# A nanobody against a Pontibacter helix-turn-helix protein

The surface this nanobody covers is a short helix, its flanking loops and the edge of another helix in a helix-turn-helix protein from Pontibacter. All structures and binding outcomes here come from prediction, not from measurement.

Target sequence: MIFVIVSSCSVVKQREELLKALGIKIKEARIAKGLSHVQLASEADIAVSQVWRIETGKVNVTVVTLYAIADALDVSIYELLDSSRRGI

Starting nanobody: QVQLQESGGGLVQAGGSLRLSCAASRSLSARFYLNWYRQPPGMQRELVATIDGDDDPDYADSVKGRFTISRDRARNTVYLQMNSLKPEDTGVYYCNAERVSGGGSAAETYWGQGTQVTVSS

A model of the two together, with the target as the first chain:
Amino acid sequence: MIFVIVSSCSVVKQREELLKALGIKIKEARIAKGLSHVQLASEADIAVSQVWRIETGKVNVTVVTLYAIADALDVSIYELLDSSRRGI
Amino acid sequence: QVQLQESGGGLVQAGGSLRLSCAASRSLSARFYLNWYRQPPGMQRELVATIDGDDDPDYADSVKGRFTISRDRARNTVYLQMNSLKPEDTGVYYCNAERVSGGGSAAETYWGQGTQVTVSS
């Protein structure tokens, strides 16, 4: 089924692009606030390696973790998730 | 309990190479992430490289293409090959192992004592 094959490949690429775009937004916000990976990890109560994996799009972050990161960065989660608006 | 011991640090000229080793006191499960950090003089410790249980590496932008993390599971050892060294690579390098919970918190974390790397111009 060509539809099924194309759909599966498209979904994987969309997920990867979404996670990468989210990670870029988080990294930009962290740098703007002047925080290191260690400092953000401490503020959000997550492992330092997880901050890095989230910023590089290698982890499908949980909603709870995303809220903790947004709170630590003093930004709304909508700002982090709206990676396709203006400047796209 | 896991003990981590770094070795291989030293003084090297800019453009040179070093290979750091981190020996673990016992084997670690595939759920552990193995990391190298460095602390430049007067600065905060920063993550340099990480390798997961599937041997998938990642690197800080400042070291990509120059540093390579790898491991030898039979020897319970992780390596950091550092090529094309620059003076800004100077610092204490720390080995770190952590197992991460489903929520992203470090469930277990272990640190080595550190090894000094000095890159002279």

Numbering is sequential along each chain, not an antibody scheme. The target's helix presents polar S49 and Q50, aromatic W52 and positively charged R53, with K58 in the loop beyond. Every mutation is in the binder, and each trial is compared with the incumbent, the best design so far.

## Trial 1: G104S

G104, in CDR3, forms a backbone-to-backbone hydrogen bond with target A47. Serine is predicted to be tolerated, and the incumbent stays. The new residue keeps that bond and rests against target I46 and Q50, so there appears to be room for a small side chain.

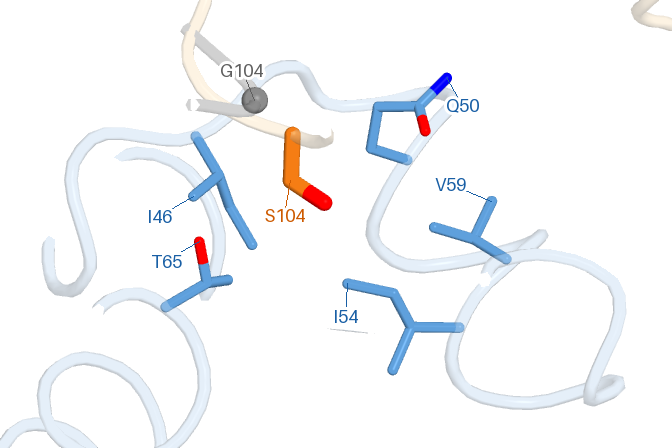
G104S near target I46 and Q50, with the old side chain gray, the new one orange and target residues blue. Each close-up shows one of several predicted models, with close polar atoms joined by dashes; the text follows the consensus of the predictions, so the two can differ.

## Trial 2: D56E

D56, in CDR2, makes a salt bridge with target K58. The longer glutamate ranks about the same and is not kept. It has no lasting target contact, and binder D52, P57 and D58 lose polar bonds too. The contacts do not explain why this costs so little.

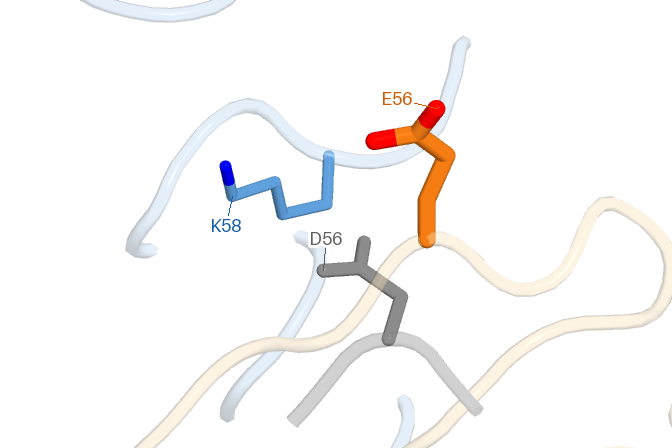
D56E beside target K58.

## Trial 3: Y33F, D52F, D58N

Y33, in CDR1, lies against target R53. In CDR2, D52 packs and pairs its charge with that arginine, while D58 hydrogen-bonds to target T56. Computed binding goes down, and the variant cannot be placed reliably. Removing two negative charges near a positive patch may hurt, but no single mutation can be blamed.

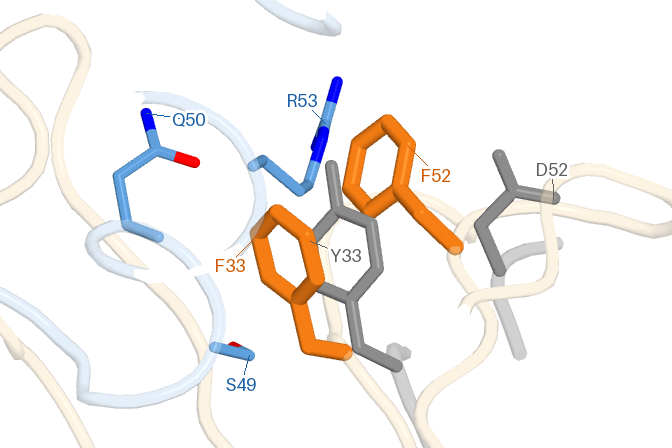
Y33F and D52F near target S49, Q50 and R53.

## Trial 4: D58I

This time the aspartate bonded to target T56 changes alone. Isoleucine ranks better and joins the incumbent. It packs against target W52, R53 and K58, probably exploiting the indole ring and the hydrocarbon stems of the basic residues. Target R53 gains bonds to binder T50 and E98 but loses its salt bridge with D52. Binder P57 and V100 also lose contacts.

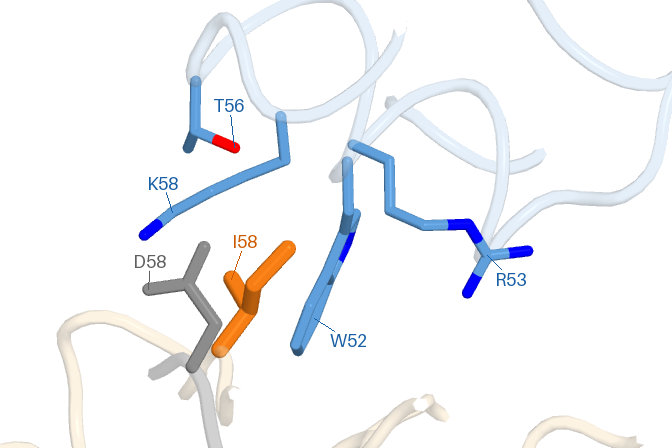
D58I among target W52, R53, T56 and K58.

## Trial 5: Y59L, E98L, S105N

Y59, in CDR2, grazes target W52. In CDR3, E98 bonds to target S49 and R53, and S105 brushes target D45, I46 and A47. The variant comes out far behind in the prediction, with no dependable binding position. Losing the polar bonds of E98 is a plausible but untested cause.

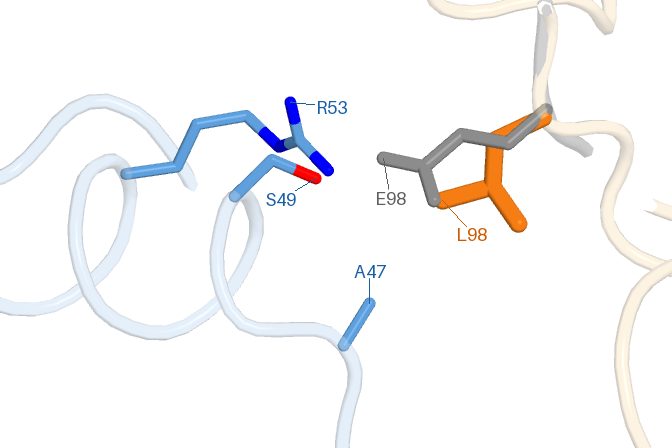
E98L near target A47, S49 and R53, with the variant laid onto the earlier design's pose.

## Trial 6: Y33D, G102S, G104S

Y33 packs against target R53, G102 in CDR3 skims target T62 and T65, and G104 bonds to the backbone of target A47. The combination is predicted to be advantageous, and all three mutations are carried forward.

D33 hydrogen-bonds to target S49 and Q50. S104 keeps the backbone bond, packs against target I46 and Q50, and also bonds to Q50, while S102 only brushes target T62. Binder D52 regains its salt bridge, T50 shifts from target R53 to S49, and E98 loses its bonds. Short polar side chains seem to suit this patch, though the credit cannot be divided here.

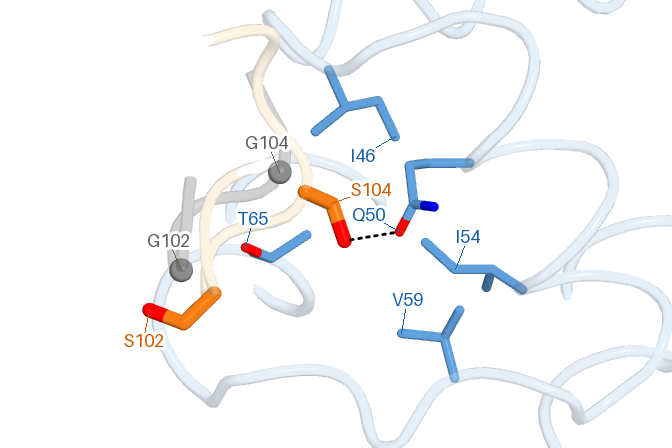
G104S and G102S with target I46, Q50 and T65.

## Trial 7: E98I, V100L, S104K

E98 now only grazes target A47 and S49, while V100 and S104 both lie against target Q50. Computed binding goes down sharply, and no credible complex emerges. Larger side chains may crowd the glutamine, although the three effects are inseparable.

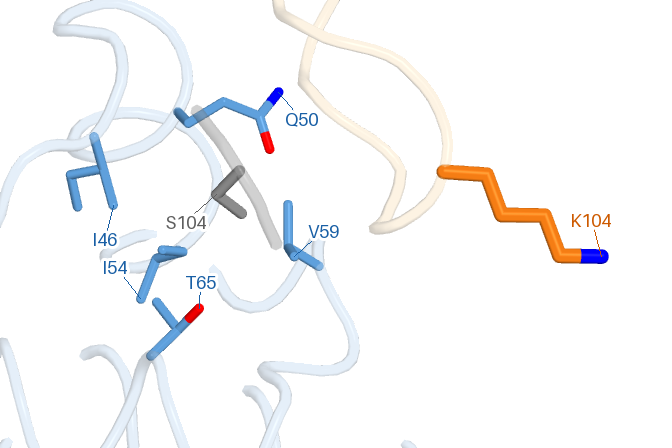
S104K near target I46, Q50 and T65, with the variant laid onto the earlier design's pose.

## Trial 8: S102G

S102 makes only glancing contact with target T62. Restoring glycine ranks far worse and leaves this position without a stable contact. So the serine matters in this design, perhaps because glycine makes CDR3 too flexible.

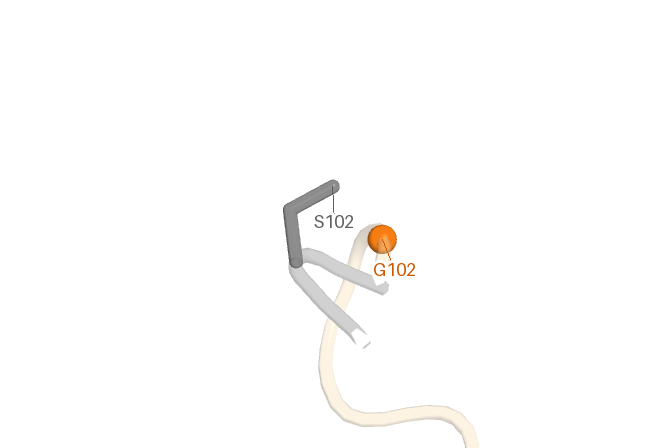
S102G, with the old binder laid onto the new pose and no target residue close enough to draw.

## Trial 9: E108A

E108, in CDR3, has no persistent contact with the target. Alanine is predicted to be severely damaging. It makes no steady contact either, while binder E98 and A106 settle against target A47. The contacts do not account for the loss; loop shape or overall charge may be involved.

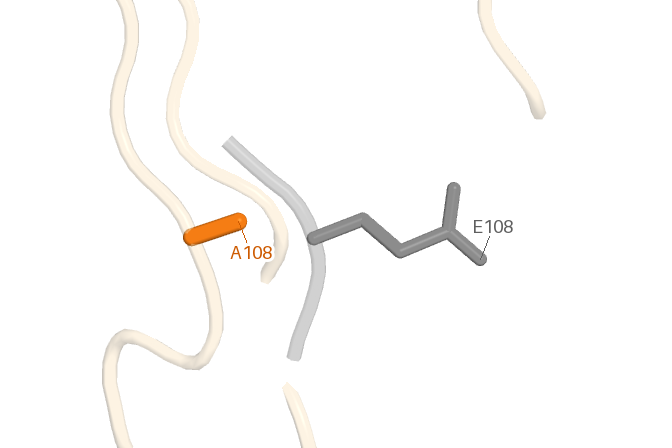
E108A, with no target residue close enough to draw.

## Trial 10: D52F, I58D, S104F

D52 forms a salt bridge with target R53, I58 lies against target W52 and R53, and S104 bonds to target A47 and Q50. This set falls far behind in the prediction and yields no trustworthy pose. It removes a charge pair, undoes the hydrophobic gain at binder position 58 and adds bulk to CDR3, any of which could contribute.

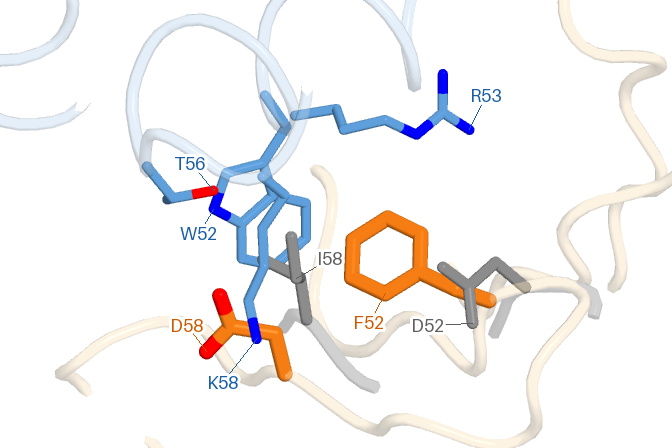
I58D and D52F near target W52, R53, T56 and K58.

## Trial 11: I58N, S102G, A106S

I58 covers target W52 and R53, while S102 and A106, in CDR3, lightly touch target T62 and A47 respectively. The variant ranks much worse, and its placement is uncertain. S102G is costly even alone, so little can be concluded about the other two mutations.

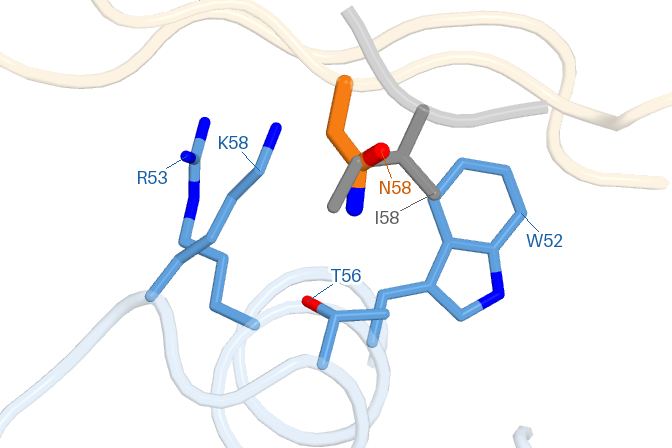
I58N near target W52, R53, T56 and K58.

## Trial 12: D56E

In the incumbent, D56 makes salt bridges with target R53 and K58, packs against K58 and hydrogen-bonds to R53 through its backbone. Computed binding goes down steeply with glutamate. Only the backbone bond survives. The same mutation was tolerated in trial 2, so the shorter side chain probably matters more now that it engages both basic residues.

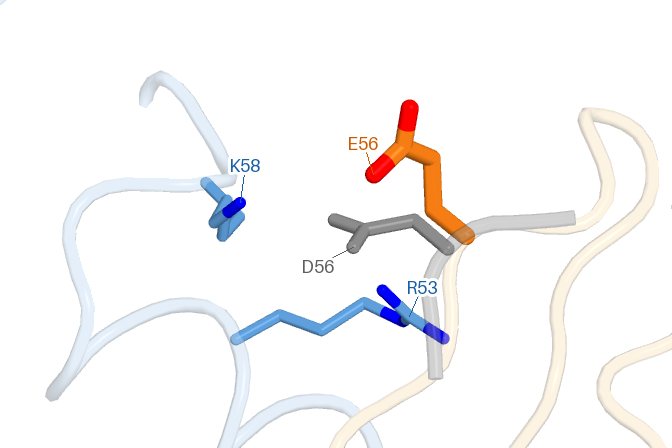
D56E beside target R53 and K58.

## Trial 13: S104D

S104 packs against target I46 and Q50 and bonds to target A47 and Q50. Aspartate is predicted to be highly damaging. It keeps these contacts and adds target T65, and binder D33 gains a salt bridge with target R53. However, D33 loses its bond to target Q50, and binder L47 and T50 come away from target S49. That rearrangement, or partial burial of a charge, may outweigh the additions.

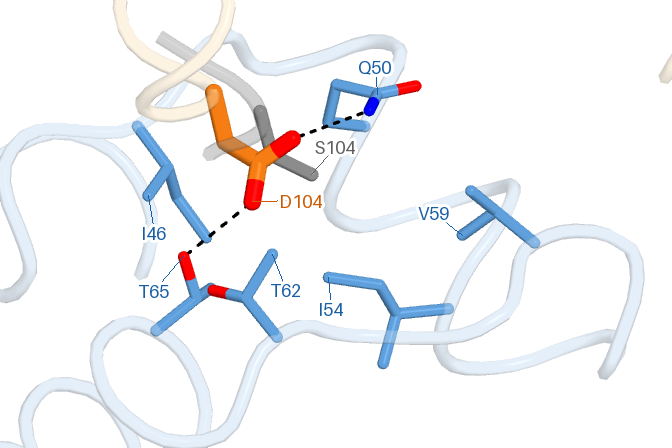
S104D among target I46, Q50, T62 and T65.

## Trial 14: S102Y

The serine that skims target T62 is exchanged for an aromatic residue. Tyrosine comes out far behind in the prediction, with no reliable docking position. Taken with trial 8, this suggests the loop needs a side chain here but has little room for bulk.

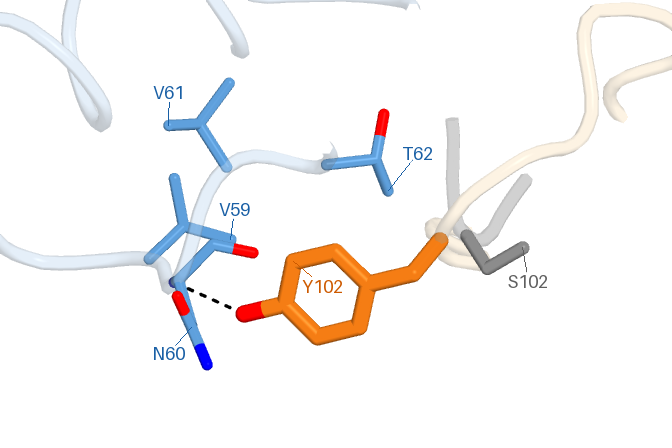
S102Y near target V59, N60, V61 and T62.

## Trial 15: A107L

A107, in CDR3, makes no steady contact with the target. Computed binding goes up with leucine, and this variant becomes the incumbent. L107 has no lasting contact either, but binder S105 gains a hydrogen bond to the backbone of target D45. The benefit is probably indirect, through the shape of the loop.

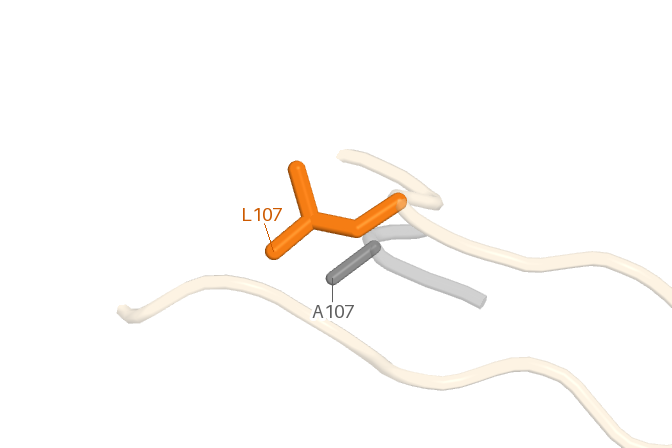
A107L, with no target residue close enough to draw.

## Trial 16: T50E

T50, in CDR2, sits against target S49. Glutamate ranks far worse, and the complex can no longer be modelled with confidence. Although target R53 is nearby, a long charged side chain may not fit this spot.

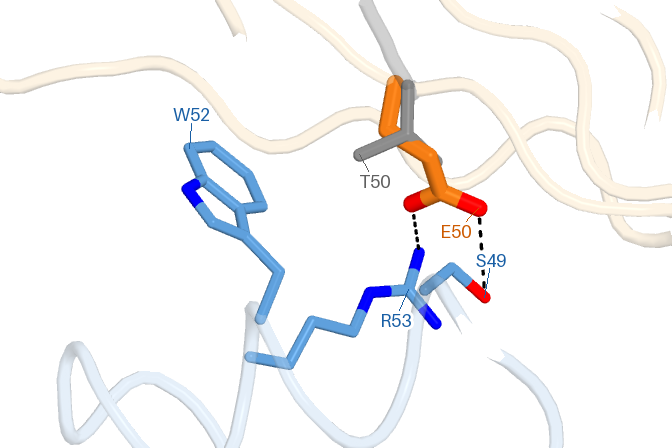
T50E near target S49, W52 and R53.

## Trial 17: D56R

D56 pairs with target R53 and K58 and bonds to R53 through its backbone. Arginine is predicted to be damaging. It keeps the backbone bond, but loses both salt bridges and brings a positive charge close to target R53, so repulsion is a likely contributor.

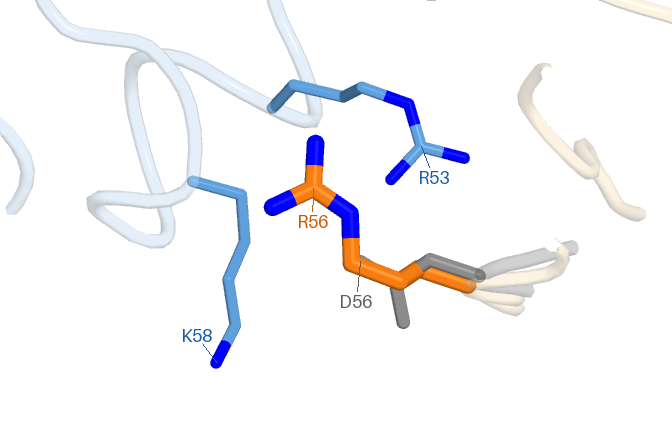
D56R beside target R53 and K58.

## What this target wants from a binder

The best design comes from trial 15 and carries Y33D, D58I, G102S, G104S and A107L. It ranks far better than the start in predicted binding, though its modelled interface is only moderately confident.

Final sequence: QVQLQESGGGLVQAGGSLRLSCAASRSLSARFDLNWYRQPPGMQRELVATIDGDDDPIYADSVKGRFTISRDRARNTVYLQMNSLKPEDTGVYYCNAERVSSGSSALETYWGQGTQVTVSS

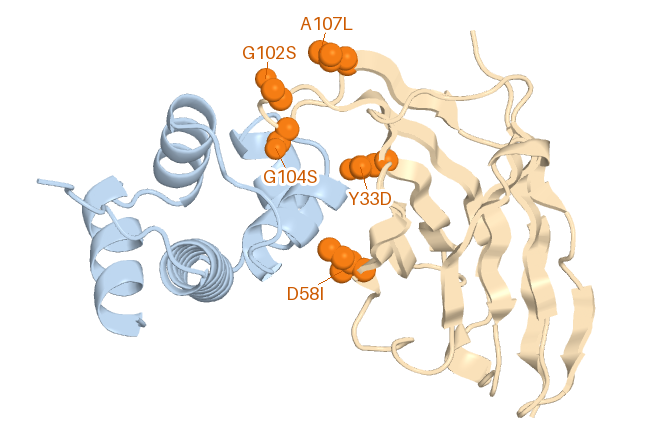
The final complex, with the target pale blue, the binder pale orange and side chains that differ from the start as orange spheres.

The predictions favor short acidic side chains at binder positions 52 and 56, facing target R53 and K58. They favor hydrophobic cover for target W52, supplied by I58 and by framework L47 and A60. Around target S49 and Q50, the favored design uses compact residues: D33 and S104 for hydrogen bonds, T50 and V100 for packing.

CDR3 also holds on through hydrogen bonds involving backbone atoms, from G103, S104 and S105 to target T65, A47 and D45 respectively. S102, L107 and E108 are preferred despite making little or no contact, possibly because they support that loop.

In this design, the predictions argue against a longer or positive side chain at binder position 56, glutamate at 50, aspartate at 104, glycine or tyrosine at 102, and alanine at 108.